# Fitting an antibody Fv to a charged crystallin surface

How do you grip a surface made of small polar side chains, exposed backbone and interspersed charges? This site on a beta/gamma crystallin 'Greek key' domain-containing protein from Nostocales offers little hydrophobic area, and every polar group covered needs a partner to replace its water.

Target sequence: MFNFNKQLATVAILTVASVSGTMLTANHASAQSNNGCTGAVKRIELRNAQNQKVFCSQRGVRNVGKLGKQVTRVSVSGGKWKFYTGKNFTGQSVTVSGETTRNLNLRGGVSSFKAVR

Starting Fv: VH: QVQLQQPGAEVVKPGASVRLSCKASGYSLRYRRINWVKQRPGQGLEWIGNIFFGDKQINHNEKFKSKATLTADTSSSTAYMQLSSLTSDDSAVYYCARMPFFDRKNSYWGQGTTLTVSS VL: DVQMTQSPASLSVSVGETVTITCRASENADDYVAWYQQKQGKSPQLLVYAISKLKAGVPSRFSGSGSGTQYSLKINSLQSEDFGSYYCQHYAIHPYTFGSGTKLEIK

Predicted complex (target, then binder):
Amino acid sequence: MFNFNKQLATVAILTVASVSGTMLTANHASAQSNNGCTGAVKRIELRNAQNQKVFCSQRGVRNVGKLGKQVTRVSVSGGKWKFYTGKNFTGQSVTVSGETTRNLNLRGGVSSFKAVR
Amino acid sequence: QVQLQQPGAEVVKPGASVRLSCKASGYSLRYRRINWVKQRPGQGLEWIGNIFFGDKQINHNEKFKSKATLTADTSSSTAYMQLSSLTSDDSAVYYCARMPFFDRKNSYWGQGTTLTVSS
Amino acid sequence: DVQMTQSPASLSVSVGETVTITCRASENADDYVAWYQQKQGKSPQLLVYAISKLKAGVPSRFSGSGSGTQYSLKINSLQSEDFGSYYCQHYAIHPYTFGSGTKLEIK
């Protein structure tokens, strides 16, 4: 039980603290898909075809990980954001302007995304 | 305070086109969307579409894609909807609105423009 | 397209009663459901967004609930100023759609 909690905290710290734009919150406790976004006004939500929240971030992300493969839909609160099939902003992409939810026409889901001009 | 200003009424003939306006005041809408909603007399609400001011990205209701053309002028903070080939079915109140998303402050409705298509 | 099936179409009720209006979404609309009140001759006004969050200034006698495909607006201790039409709306995906409305008449 104690070691189980250390493993979760270690993964969260390494993911959030050491990699800019990957997981931008200090709180990674098992809620990876919702970490740092509960109640946030400005956020990006990644959702599957069943509209279930898969991932959430307030900042750009270089690697969504395995959860990104099921993503078909995004919610963008503001600004303009570009969503990529590959890690580190590679592969096919689509740009979504804010204040909308949109089905993505991307094969293989979303592996990275960032704000754009 | 953000306000959405719409003309109160328009009367037009069948077959004509009309351009309805929605002017925002209070601050820049560059990273915001304006939605358009139709309400026929005694009927419910139909979402027509919206436009993002920054890049003019449009989301359409397919039902209205050939009827309604959405544009925006960022410098005047004004959204426009042009309705073409008007018929009596186009007689309605047309609202512009900021709709909620994650922020409860994003809900503002214009007072609506009553469009009458009359021969 | 996600459809919102709203019921009932109308209600005639007395001040002080409790009212529940329901909407069924044709697919999961989780988090992206709003409720509006529209008084005759006026534009719609937001009551509830994100299923259950009240817009500032909305009386606490209003509450929204639901998940998945089933959603409700409840009005406790109905007041005379609550008459009008009520609409659910989803904003989960385009097109956004409204329920057909519920006309609430005060006896």

All structures here are computed, and every verdict on binding is a prediction from them, not a measurement. Numbering is sequential along each chain; binder residues are marked VH or VL, and unmarked residues are the target's. Each variant is built on and compared with the template, the best design so far.

## Around the target's Glu99 turn

VH R33M + VL Y96S is predicted to bind far more weakly. In the template, VH Arg33 hydrogen-bonds to the backbone of Ser97 and Gly98, which a methionine side chain cannot reproduce, while VL Tyr96 only grazes Glu99 through Thr101. The variant has no reliable placement, so blaming the arginine's loss is conjecture.

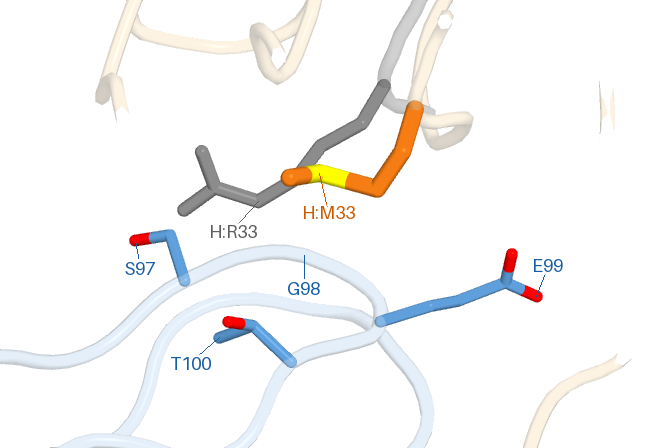
VH R33M beside Ser97 through Thr100, with the old side chain gray, the new one orange and target residues blue. Only one of the repeated predictions is pictured each time, with dashes for its possible hydrogen bonds; the text goes by what most predictions agree on, which may be fewer bonds.

VH Y31R + VH F101M is predicted to be tolerated, without gain, so the template stands. Either residue at VH 31 merely brushes Glu99. VH Met101 keeps the phenylalanine's packing against Ser75, Ser77 and Glu99, trading Thr100 and Thr101 for Val76. A flexible hydrophobe apparently serves here too.

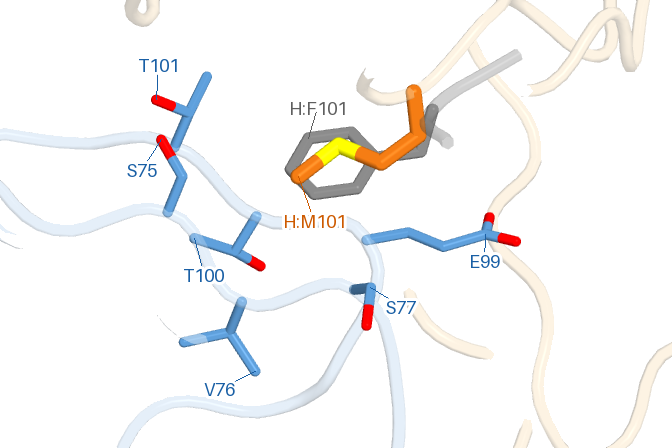
VH F101M with Ser75 through Ser77 and Glu99 through Thr101.

For VH F52T + VL Y96D, the prediction is much weaker binding. VH Phe52 lies against Lys80, Ser97 and Gly98, whereas threonine hardly reaches the surface, and VL Asp96 finds no lasting partner. The Fv shifts, and VH Arg33 loses its hydrogen bonds to the turn. Lost ring packing or a new acid near Glu99 could be responsible.

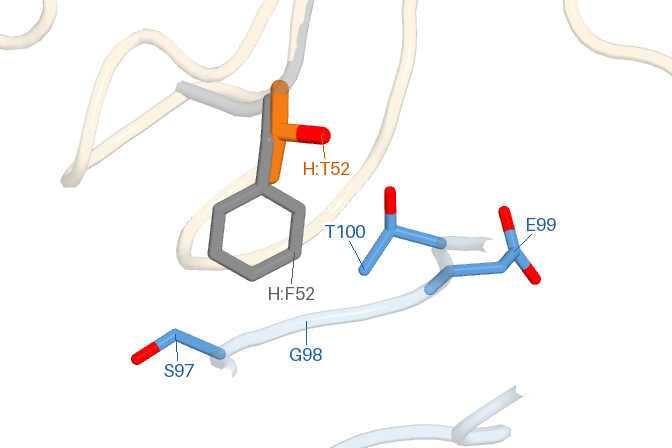
VH F52T near Ser97 through Thr100, with the old binder laid onto the new pose.

VH D55I + VL D31F is predicted to be severely damaging. VH Asp55 ordinarily rests against Lys80 and hydrogen-bonds to Ser97, while VL Asp31 pairs with Arg47 and Lys53. No dependable complex emerges, but hydrophobic replacements would plausibly leave these polar groups unsatisfied.

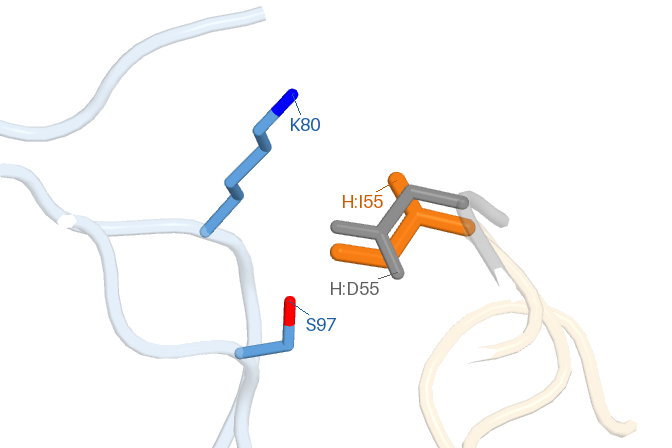
VH D55I beside Lys80 and Ser97.

## The VL edge and CDR-H3

VL E27G + VL I93L leaves predicted binding about the same and is not kept. Glycine gives up the salt bridge to Arg73. VL Ile93 packs against Arg73 and Thr101 through Asn103, while leucine only skims Arg73 and Thr101. These contacts appear dispensable.

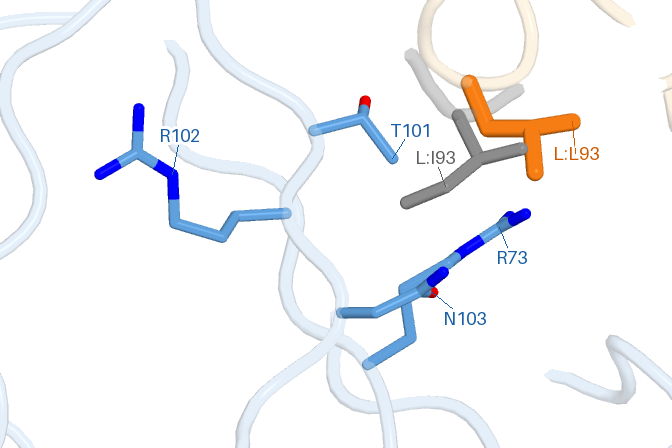
VL I93L with Arg73, Thr101, Arg102 and Asn103.

VH F101G + VH D103S is predicted to weaken binding greatly. The edits remove the ring lying across Ser75, Ser77 and Glu99 through Thr101, and shorten the side chain touching Val41. The variant cannot be placed with confidence. Given methionine's acceptance at VH 101, I suspect lost bulk and a looser loop, though the serine may contribute.

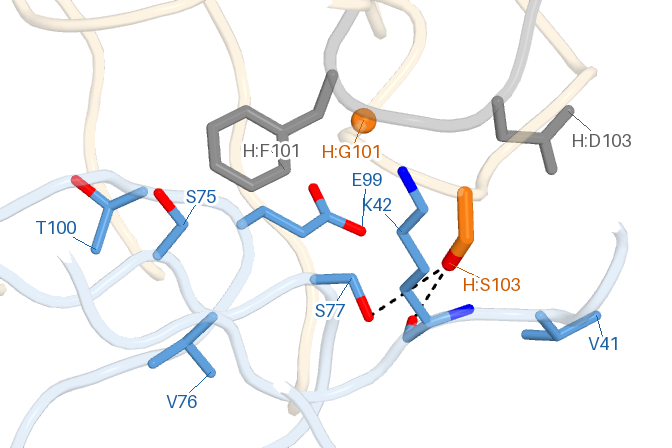
VH F101G + VH D103S near Val41, Ser75, Ser77, Glu99 and Thr100.

With VH Y31I + VH R98S, predicted binding falls sharply. VH Tyr31 makes only glancing contact with Glu99, but VH Arg98 forms a salt bridge to it. Removing that countercharge seems the likelier cause, although the edits are not separated and the modelled complex is too uncertain to read.

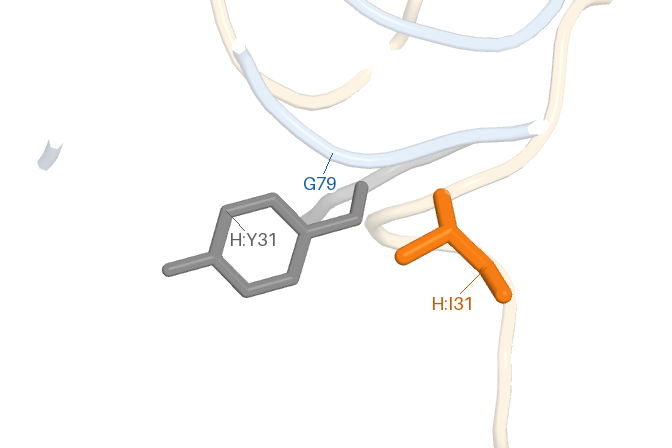
VH Y31I shown with Gly79.

VL N28E + VL D31Q is predicted to bind more weakly. VL Glu28 retains the main-chain hydrogen bond to Asn51, but loses the asparagine's packing there and its bond to the Gln50 backbone. Neutral VL Gln31 forfeits the salt bridges to Arg47 and Lys53. Relief from the aspartate's repulsion with Glu45 apparently does not cover these losses.

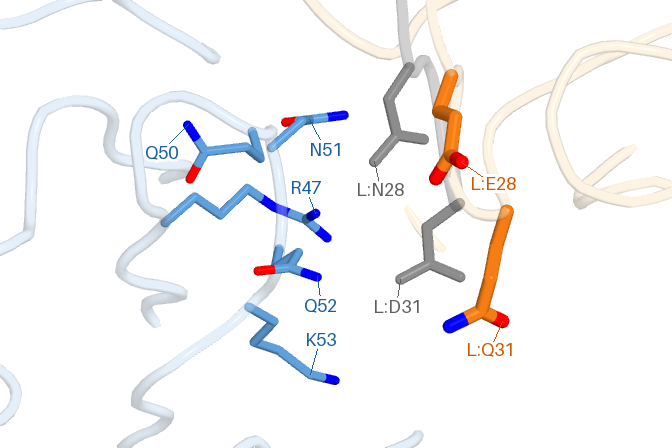
VL N28E + VL D31Q beside Arg47 and Gln50 through Lys53.

## The VH loops, from Lys80 to Arg43

VH G54D + VL A92V is predicted to bind more tightly, and becomes the template. Where glycine offered no steady contact, VH Asp54 forms a salt bridge with Lys80. VL Val92 hydrogen-bonds through its backbone to Thr101, which alanine scarcely met, so the branched side chain may help position the loop. Elsewhere, VH Arg104 gains a salt bridge to Glu99. Either edit could supply the benefit.

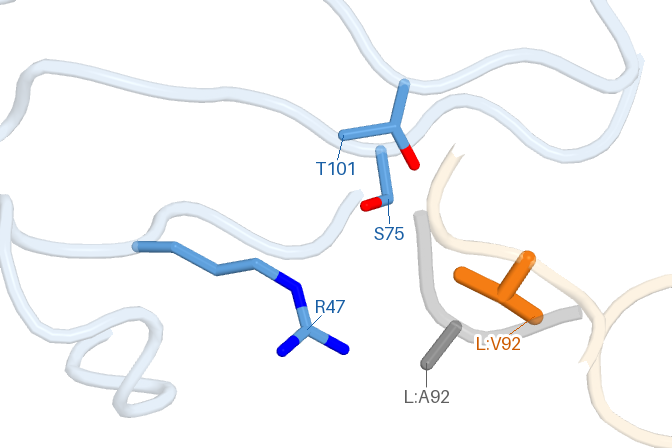
VL A92V with Arg47, Ser75 and Thr101, the old binder superimposed on the new pose.

VH N50Y + VH N59E is predicted to be highly damaging. VH Asn50 sits at the fringe of Glu99, and VH Asn59 hydrogen-bonds to Thr100 and Arg102. Tyrosine may crowd the turn, or glutamate may spoil the amide's bonding despite complementing Arg102; there is no trustworthy pose to decide between them.

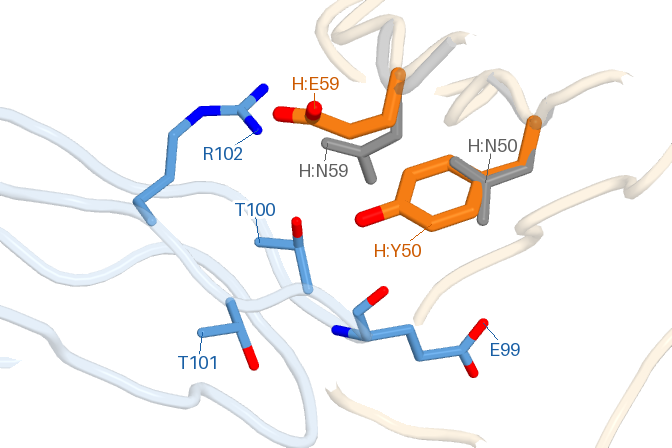
VH N50Y + VH N59E near Glu99 through Arg102, with the variant laid onto the template's pose.

Much weaker binding is predicted for VH R32Y + VH R33W. VH Arg32 only grazes Glu99 in this template, but VH Arg33 bonds to the backbone of Gly98 and Glu99. As with the variant carrying VH Met33, no convincing complex forms, suggesting that bulk cannot replace arginine's reach and hydrogen-bond donors.

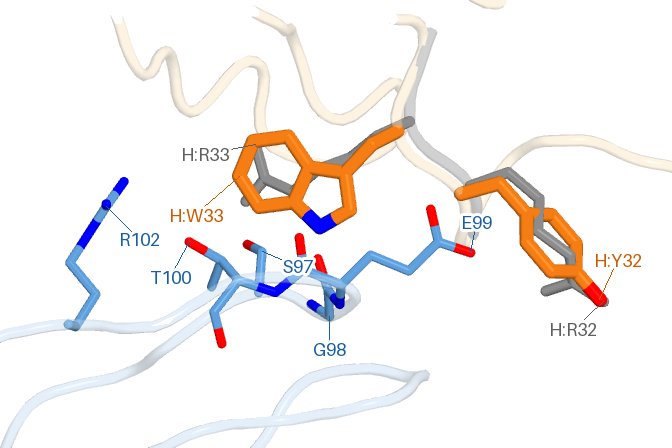
VH R32Y + VH R33W near Ser97 through Thr100 and Arg102, overlaid on the template's pose.

VH R32H + VH F102M is predicted to be roughly neutral, and the template stays. VH His32 turns a marginal contact with Glu99 into a hydrogen bond. VH Met102 covers Arg43, Glu45, Ser75 and Ser77 just as phenylalanine does, so this patch seems not to require a ring.

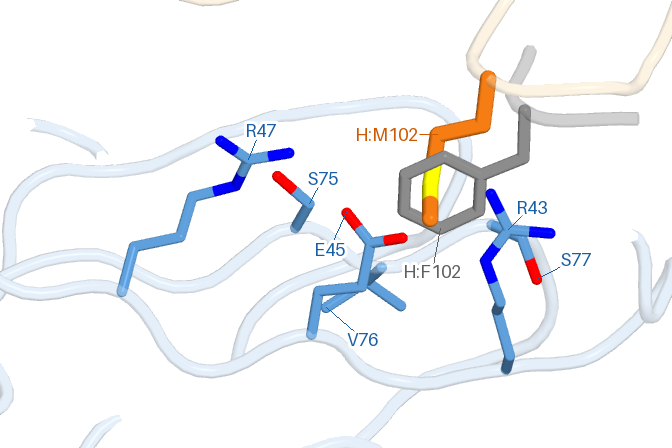
VH F102M against Arg43, Glu45, Arg47 and Ser75 through Ser77.

## CDR-H2 and the VL loops

VH Q57D + VL H94F is predicted to strengthen binding, and both edits are carried forward. VH Asp57 drops glutamine's bond to the Ser97 backbone but converts a hydrogen bond with Arg102 into a salt bridge. VL Phe94 extends histidine's packing from Thr100 to Thr101, perhaps suiting their methyl groups. VH Asp55 also gains a salt bridge to Lys80, while VL Asp31 loses its bridge to Lys53. Neither edit can be credited alone.

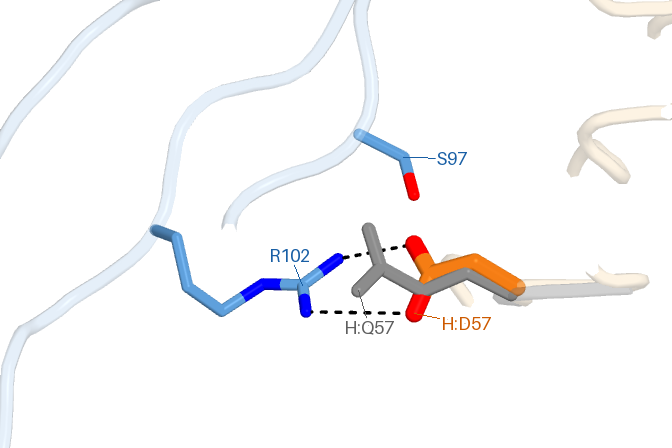
VH Q57D beside Ser97 and Arg102, with the old binder laid onto the new pose.

VH F52Y + VL A29L makes little difference to predicted binding and is not adopted. VH Tyr52 keeps the ring against Ser97 and Gly98 and bonds to the Gly79 backbone, but its Lys80 packing goes, as does the VH Asp54 salt bridge. VL Leu29 just reaches Asn51, where alanine had no stable contact. Gains and losses may cancel.

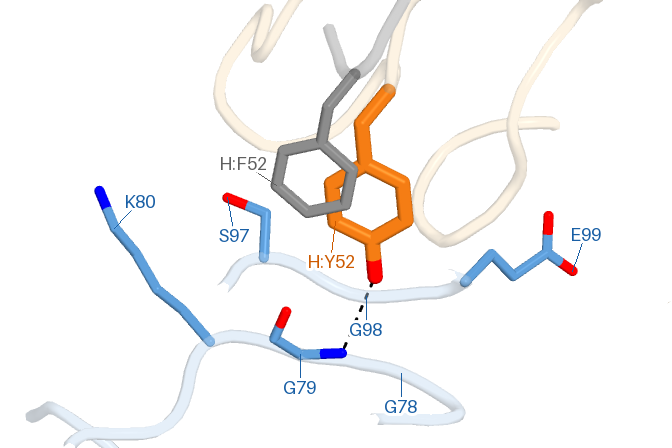
VH F52Y with Gly78 through Lys80 and Ser97 through Glu99.

VH D55L + VL F94L is predicted to bind far more weakly. VH Leu55 loses the aspartate's salt bridge to Lys80 and hydrogen bond to Ser97, and VH Phe52 and VH Asp54 also release Lys80. VL Leu94 keeps Thr101 but loses Thr100. Together with the earlier isoleucine variant, this suggests that VH 55 needs polarity, although neither replacement is tested alone.

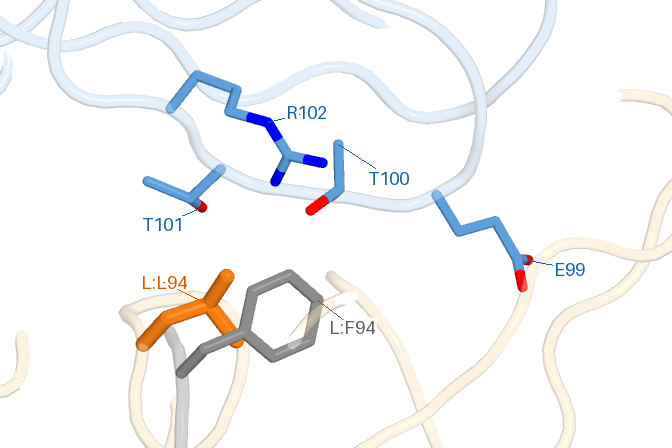
VL F94L beside Glu99 through Arg102.

## The whole interface

The best design overall carries VH G54D + VH Q57D + VL A92V + VL H94F. It is predicted to bind more tightly than the starting Fv, with a confidently modelled interface.

Final Fv: VH: QVQLQQPGAEVVKPGASVRLSCKASGYSLRYRRINWVKQRPGQGLEWIGNIFFDDKDINHNEKFKSKATLTADTSSSTAYMQLSSLTSDDSAVYYCARMPFFDRKNSYWGQGTTLTVSS VL: DVQMTQSPASLSVSVGETVTITCRASENADDYVAWYQQKQGKSPQLLVYAISKLKAGVPSRFSGSGSGTQYSLKINSLQSEDFGSYYCQHYVIFPYTFGSGTKLEIK

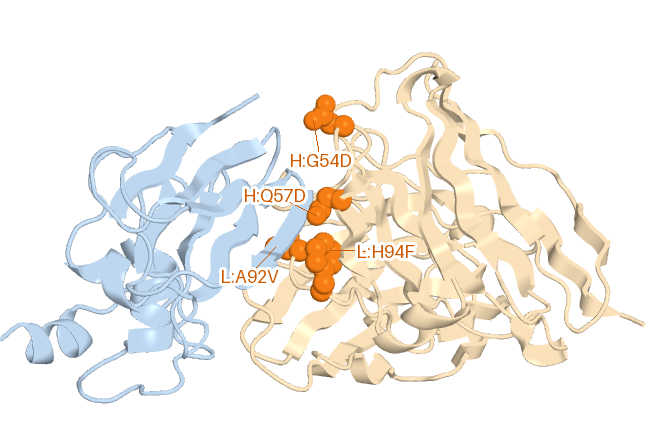
The final complex, with the target pale blue, the binder pale orange and side chains that differ from the start as orange spheres.

The predictions favor a binder that matches charge locally. The Glu99 turn takes arginines: VH Arg33 for its backbone, VH Arg98 and VH Arg104 for its carboxylate. The flanking bases take aspartates, at VH 54 and VH 55 for Lys80 and at VH 57 for Arg102, with VH Asn59 bonding alongside.

Over the small residues, they favor substantial packing groups: an aromatic ring at VH 52, phenylalanine or methionine at VH 101 and VH 102, and VL Val92 and VL Phe94 by the threonines. VL 27 and VL 93 look more forgiving.

They argue against hydrophobes at VH 33 or VH 55, shrinking VH 52, VH 98 or VH 101, and changing VH Asn50 and VH Asn59 together. Variants replacing VL Asp31 or VL Tyr96 also fare worse, though neither residue is a firm contact in the final model. Because every edit comes paired with another, each of these preferences remains an inference.